The target is a DUF5348 domain-containing protein from the Terrabacteria group: MSAFLGPIHARMYGKVQAVNALADTIAAFSDAQSWTSALLTDLRASLPAPSGTLEQVIDLSQIHASLSGLVDQAERRLAFAVTHAIASDAAHIQDLCTLMENQGAQAAPQTTESCVAAWQTMDTYWLDGMPCDGGVQFLQTEPDEVIWSVHGQHPTPDYWTLRIHWMQGFCTKLHLRLEMLNDNTFRLTQEG

The starting design is a minibinder of 64 residues: GLNVMEIYEYLETPPDEEEIADILEKKYSTEELGELLKQAKNSKQAEYAILAIQAIEKVLERRQ

Structure prediction before any mutation:
Amino acid sequence: MSAFLGPIHARMYGKVQAVNALADTIAAFSDAQSWTSALLTDLRASLPAPSGTLEQVIDLSQIHASLSGLVDQAERRLAFAVTHAIASDAAHIQDLCTLMENQGAQAAPQTTESCVAAWQTMDTYWLDGMPCDGGVQFLQTEPDEVIWSVHGQHPTPDYWTLRIHWMQGFCTKLHLRLEMLNDNTFRLTQEG
Amino acid sequence: GLNVMEIYEYLETPPDEEEIADILEKKYSTEELGELLKQAKNSKQAEYAILAIQAIEKVLERRQ
Repeated sequence: MSAFLGPIHARMYGKVQAVNALADTIAAFSDAQSWTSALLTDLRASLPAPSGTLEQVIDLSQIHASLSGLVDQAERRLAFAVTHAIASDAAHIQDLCTLMENQGAQAAPQTTESCVAAWQTMDTYWLDGMPCDGGVQFLQTEPDEVIWSVHGQHPTPDYWTLRIHWMQGFCTKLHLRLEMLNDNTFRLTQEG
Repeated sequence: GLNVMEIYEYLETPPDEEEIADILEKKYSTEELGELLKQAKNSKQAEYAILAIQAIEKVLERRQ
């Protein structure tokens, strides 16, 4: 099989897989809490995740469109899981935030070489549209400080609340300080 | 002029038998890589930029 896919495409598929796994995790957690009875099964039936390698799931004649479709589906799967997990009681969002912090801490490596390395690892778990869309932009990138802004839209109003708690769990595990400088701009530094 | 978007194009193509850093090492001088690194560190396309930064820094380390 001829390989026409570059490193950016492989990285994007990894993010798709991570977001799909997180959607499944939220749905399974909701079922385990008895907030729902079959949310994981319903998610998989109505919004199935791709099975296979990137080369198996992508149309090589339409790489951008295929990846964009995978990104959109992962975003829809996450939104579906969150929306249904909290449908019976909006207060469930508090337990989802705790789940997110735990998931972020589990995703974090034991140590990191720099804020840039930590940012790179953290970014492999989340989607901000396609890379060419500018959904994530660097404002400053140094070993001891990364500042970035986010510009994408996501299909649930709870998206950023959950992602911020995930990032906080990740950063706390690594003894890194995460700050919001405004409503769409983050700063990552080492704790002093 | 020198534009980091050129590196982003390499990130969308399969490397034949070379890593991205090998390609950049053959194509750019140390001075040119320094300018491209500055561009990547402030890029509006951070997902390309993080891979470009890693590749550029690898080349700069090889040249020390």

The site on the target combines a loop and helix near the N-terminus (Phe4 to Lys15), a helical face bearing Trp119 and Gln120, a patch around Pro131 and Cys132, and a strand from Val136 to Glu142. The binder meets it mainly with its fourth helix, which begins at Ala46, and the residues just before it. All structures and effects on binding here are a prediction model's estimates, not measurements.

The first mutation is Lys41→Asn, in the binder's third helix. The lysine packs on the target's Thr141, hydrogen-bonds to it through the backbone and forms a salt bridge with Glu142. The predicted effect on binding is unfavorable. Asparagine still packs on Thr141 and hydrogen-bonds to it, but it is short and neutral, and the loss of the salt bridge probably explains the decline.

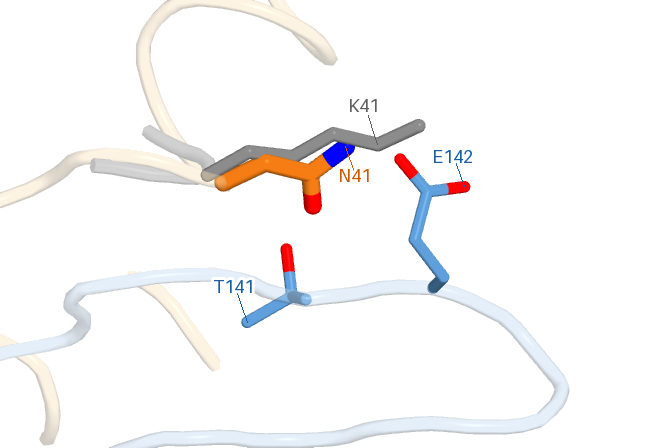
Lys41→Asn beside the target's Thr141 and Glu142, with the old side chain gray, the new one orange and target residues blue. In every panel, a dashed line is a polar contact in that particular model; only those that persist from model to model count as bonds in the text.

Ile50→Tyr changes a residue of the fourth helix that rests against the target's Trp119, Gln120 and Phe138. This variant is predicted to bind far more loosely than the starting design. Tyrosine keeps Gln120 and reaches Arg11, but leaves both aromatic residues. A long, rigid ring apparently cannot settle where the compact, branched isoleucine fits.

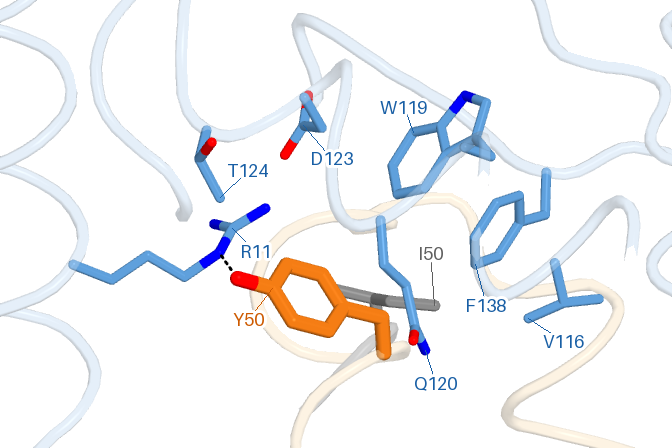
Ile50→Tyr among the target's Arg11, Trp119, Gln120 and Phe138.

The neighboring leucine, mutated in Leu51→Tyr, packs on the target's Ile8 and Arg11. In predicted binding, the variant is little different from the starting design. Tyrosine covers the same residues, which suggests that there is room for a ring here but little to gain from one. Leucine stays.

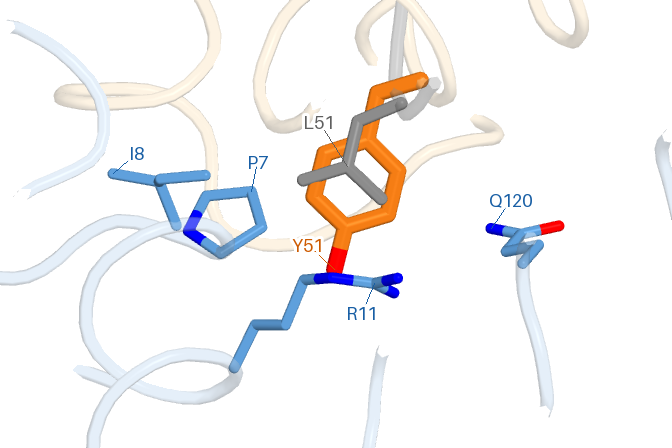
Leu51→Tyr near the target's Pro7, Ile8 and Arg11.

Lys44→Met and Glu47→Ala come together. Lys44, in the loop before the fourth helix, packs on the target's Gln137. Glu47 packs on Pro131 and forms a salt bridge with Lys15, but also lies near the like charges of Asp123 and Asp128. In the model, the pair leaves the binder holding the target much less tightly. Both new residues keep their packing partners, but the salt bridge goes, and the binder's Gln45 and Ala46 lose their contacts with Cys132 and Trp119, respectively. The segment may have shifted, though neither mutation can be blamed alone.

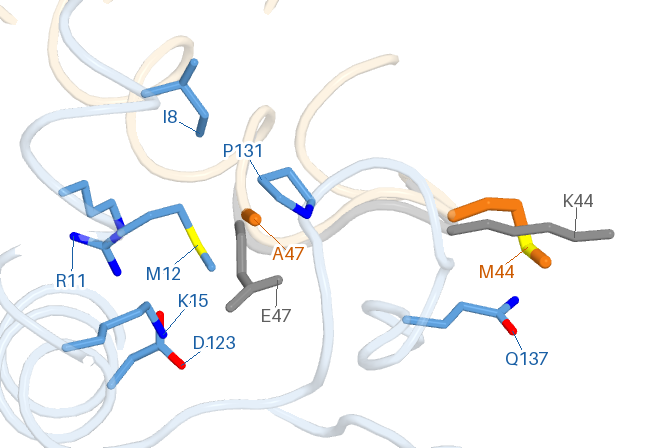
Lys44→Met and Glu47→Ala, with the target's Lys15, Asp123, Pro131 and Gln137.

In the same binder loop, Gln45 hydrogen-bonds to the backbone of the target's Cys132. If we introduce Gln45→His, predicted binding holds about steady. Histidine gives up the bond and only grazes Pro131, Cys132, Gly134 and Val136. The bond therefore seems dispensable, perhaps because water can serve the same groups nearly as well. The starting design remains the reference.

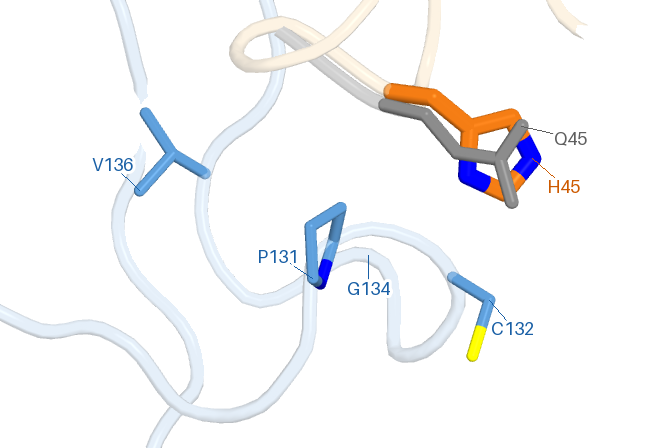
Gln45→His beside the target's Pro131, Cys132, Gly134 and Val136.

Asn42, at the end of the binder's third helix, makes only glancing contact with the target's Phe138 and Leu139. Given Asn42→His, the model expects improved binding, and this variant becomes the best design so far. Histidine brushes the same residues and also Gln140. Its ring may cover a little more of the strand, but such faint contacts do not really explain the gain.

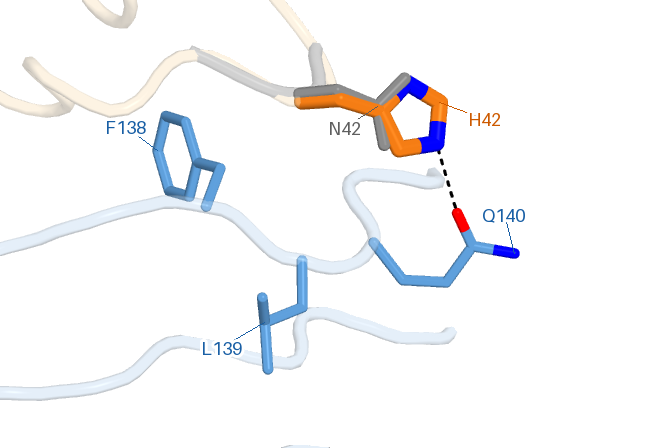
Asn42→His alongside the target's Phe138, Leu139 and Gln140.

With His42 in place, Lys41→Tyr again replaces the lysine that engages the target's Thr141 and Glu142. The computed effect on binding is unfavorable. Tyrosine packs on Thr141 and Pro143, but the salt bridge and backbone hydrogen bond are gone. A small polar residue and a large aromatic one have now both fallen short, which points to the positive charge as the useful feature.

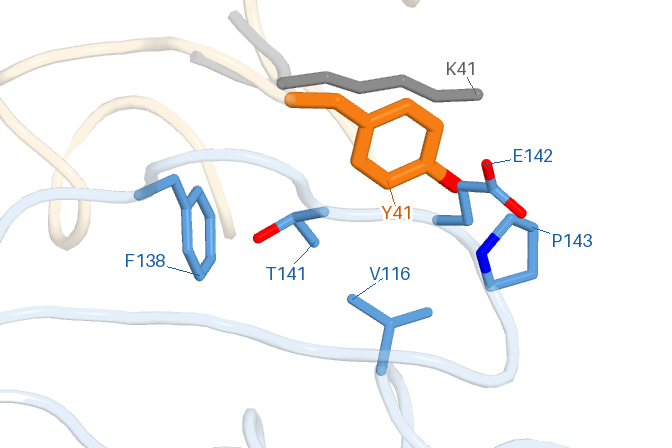
Lys41→Tyr near the target's Thr141, Glu142 and Pro143.

Leu51→Lys puts a charge in place of the leucine lying on the target's Ile8 and Arg11. The prediction flags this variant as far looser than the best design so far. Lysine loses Ile8 and brings its positive charge close to that of Arg11, while several contacts elsewhere lapse, including the binder's Ile20 on Pro7. Repulsion and lost hydrophobic packing probably both contribute.

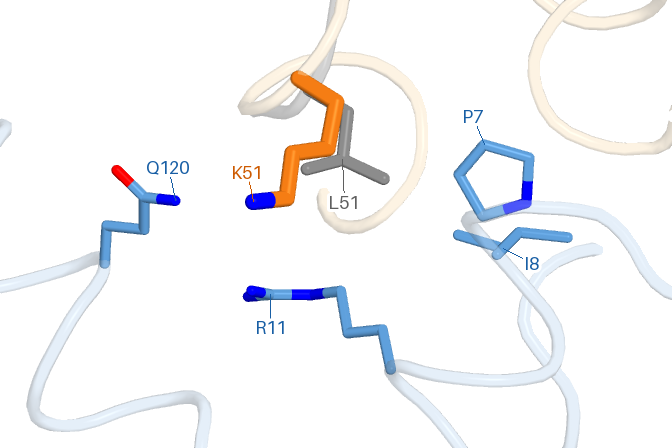
Leu51→Lys near the target's Pro7, Ile8 and Arg11.

Gln45→Tyr returns to the glutamine bonded to the backbone of the target's Cys132. This variant is a stronger predicted binder than the best design so far, and takes its place. Tyrosine drops the hydrogen bond and packs on Cys132 and Gly134. Glycine, having no side chain, leaves backbone exposed for a flat ring to lie on, and tyrosine may span a surface that the smaller histidine could only skim.

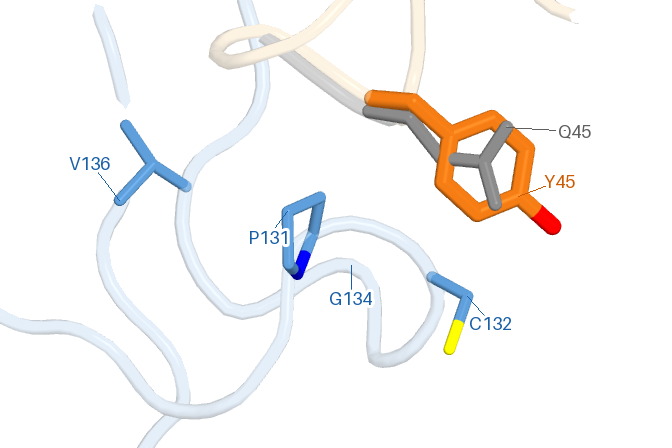
Gln45→Tyr beside the target's Pro131, Cys132, Gly134 and Val136.

In the design carrying His42 and Tyr45, Tyr48→Gln removes a ring of the fourth helix that packs on the target's Ile8 and Pro131. Binding is expected to be less tight. Glutamine reaches both residues, although the binder's Glu47 slips off Pro131 and its Pro14 loses Ala3 and Leu5. A flexible amide is probably a poorer cover than an aromatic ring for this nonpolar patch.

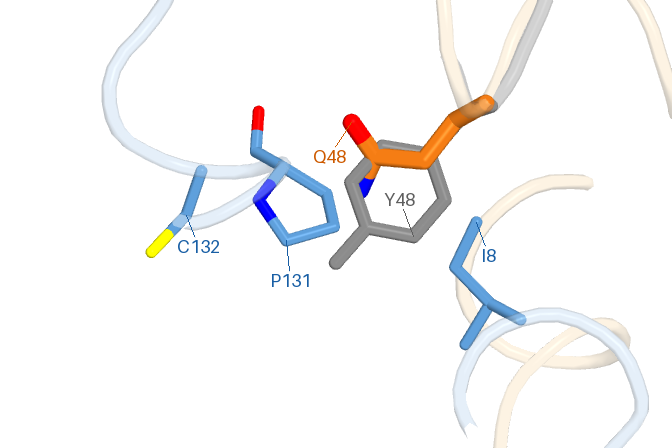
Tyr48→Gln with the target's Ile8, Pro131 and Cys132.

Leu51→Glu is paired with Ile53→Val, further along the same helix. Leu51 sits on the target's Ile8 and Arg11, while Ile53 lightly touches Phe138 and Thr141. With both introduced, we see much looser binding in the model. Glutamate keeps leucine's partners and adds a salt bridge to Arg11, valine makes no lasting contact, and the binder's Lys41 loses its bridge to Glu142. The mutations cannot be separated, but stripping water from a charge beside Ile8 may cost more than the new bridge repays.

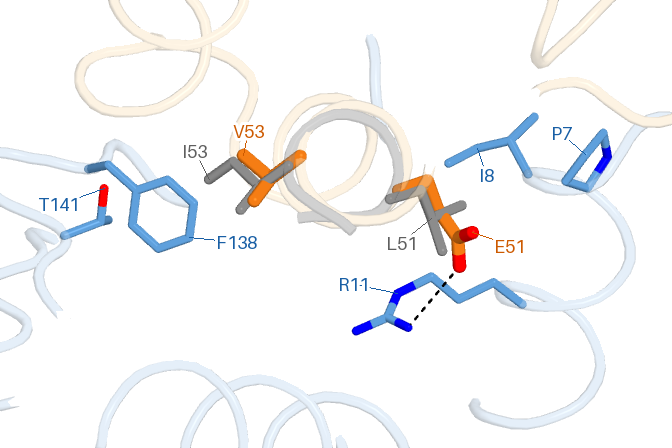
Leu51→Glu and Ile53→Val, with the target's Ile8, Arg11, Phe138 and Thr141.

Ile50→Phe revisits the isoleucine seated against the target's Trp119, Gln120 and Phe138. Given this mutation, the model expects greatly diminished binding. Phenylalanine keeps Trp119 and Gln120, but trades Phe138 for Arg11. The binder also loses the salt bridge from Lys41 to Glu142 and a hydrogen bond from Gln54 to Gln120. Since tyrosine fares similarly, the trouble is probably the bulk and shape of the ring rather than a hydroxyl group.

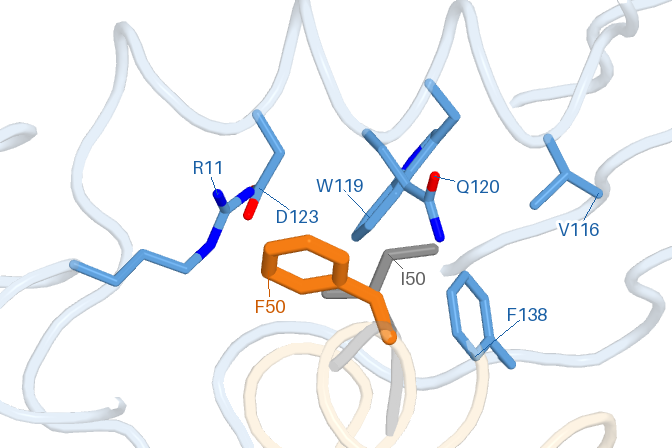
Ile50→Phe among the target's Arg11, Trp119, Gln120 and Phe138.

Ser43→Asn alters a binder loop residue whose backbone hydrogen-bonds to the backbone of the target's Phe138. The modelled effect on binding is unfavorable. The bond survives, and the contacts offer no explanation. Possibly the small serine better suits the shape this loop takes against the strand.

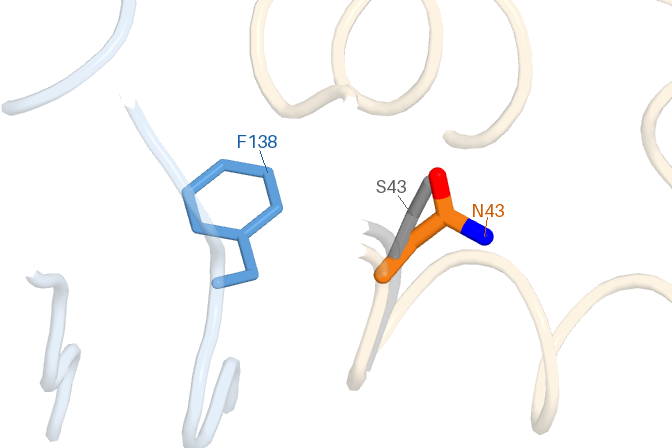
Ser43→Asn next to the target's Phe138.

Pro14→Ile and Glu47→Thr are made together. Pro14, in the loop after the binder's first helix, packs on the target's Ala3, Phe4 and Leu5. Glu47 touches Pro131 and pairs with Lys15, close to Asp123 and Asp128. The prediction marks this variant as tighter than the best design so far, so both mutations are carried forward.

Isoleucine only skims the target's Leu5, Gly6 and Pro7, but its binder neighbors gain contacts: Pro15 with Phe4, and Leu11 and Glu17 with Pro7. Threonine keeps Pro131 and sheds both the salt bridge and the clash of like charges. A reseated loop, relief of repulsion or both could account for the gain. The earlier variant with Ala47 also removed this charge and fared much worse, though it too carried a second mutation.

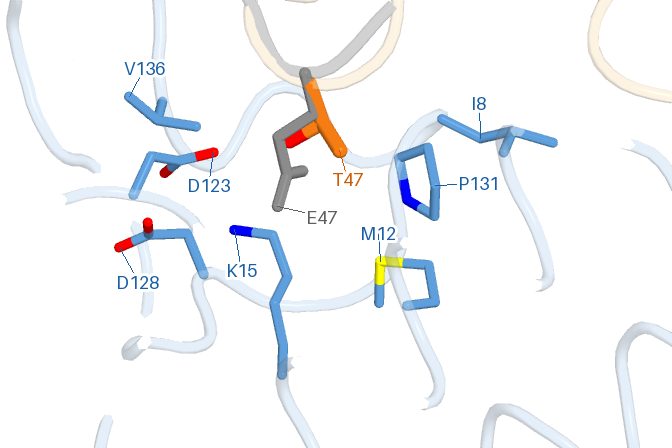
Glu47→Thr among the target's Lys15, Asp123, Asp128 and Pro131.

Ile14→Met replaces the newly installed isoleucine, with its light touch on the target's Leu5, Gly6 and Pro7. The variant is about level with the best design so far in predicted binding. Methionine is just as peripheral, while the binder's Leu11 exchanges packing on Pro7 for Ile8 and its Pro15 leaves Phe4. The exact side chain at position 14 seems to matter little between these two, and isoleucine stays.

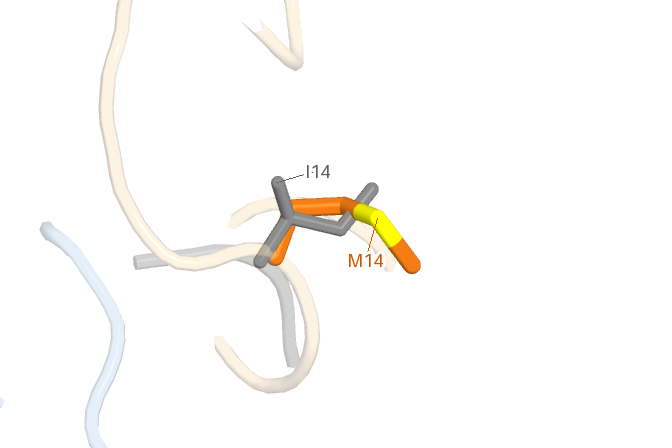
Ile14→Met, with no target residue close enough to be drawn.

Lys44→His changes the binder loop lysine that packs on the target's Gln137. This probably leaves the binder holding the target about as tightly, according to the model. Histidine keeps the packing and adds a hydrogen bond to Gln137, which may do little more than replace a bond to water. Lysine is retained.

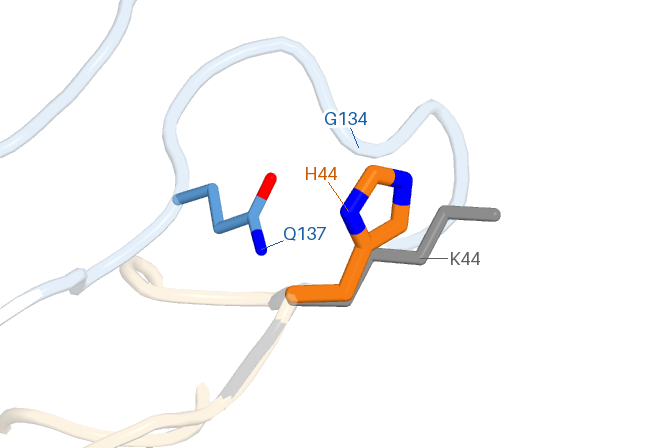
Lys44→His near the target's Gly134 and Gln137.

The best design overall carries Pro14→Ile, Asn42→His, Gln45→Tyr and Glu47→Thr. It has a confidently modelled interface and is predicted to bind far better than the starting design: GLNVMEIYEYLETIPDEEEIADILEKKYSTEELGELLKQAKHSKYATYAILAIQAIEKVLERRQ

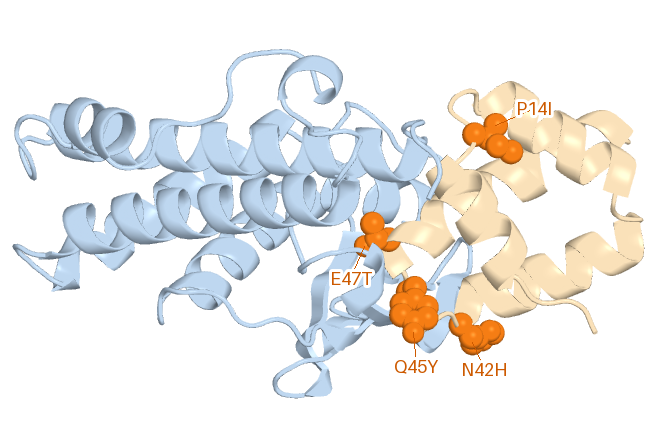
The final complex, with the target pale blue, the binder pale orange and the side chains that differ from the start as orange spheres.

The predictions favor a binder that sets a closely fitting, largely nonpolar helix face against this target. Position 50 is best as a compact, branched isoleucine against the target's Trp119, Gln120 and Phe138. Position 51 takes leucine or tyrosine over Ile8 and Arg11, and position 48 prefers its aromatic ring on Ile8 and Pro131. Backbone hydrogen bonds from the binder's Leu11, Ser43 and Ala46 to the target's Ile8, Phe138 and Val136 are present in both the starting and final designs.

Around this core, the model favors a positive lysine at 41 facing the target's Glu142, histidine at 42, a small serine at 43 and tyrosine at 45 lying on Cys132 and Gly134. Threonine at 47 and isoleucine at 14 are supported only as a pair, and methionine serves about equally at 14, as does histidine at 44. The predictions argue against aromatic rings at 50, a neutral residue at 41, glutamine at 48, asparagine at 43 and the pairing of Met44 with Ala47. They also disfavor lysine at 51, and possibly glutamate, which was tried only alongside another mutation. In these variants, a new hydrogen bond or salt bridge is no assurance of tighter predicted binding.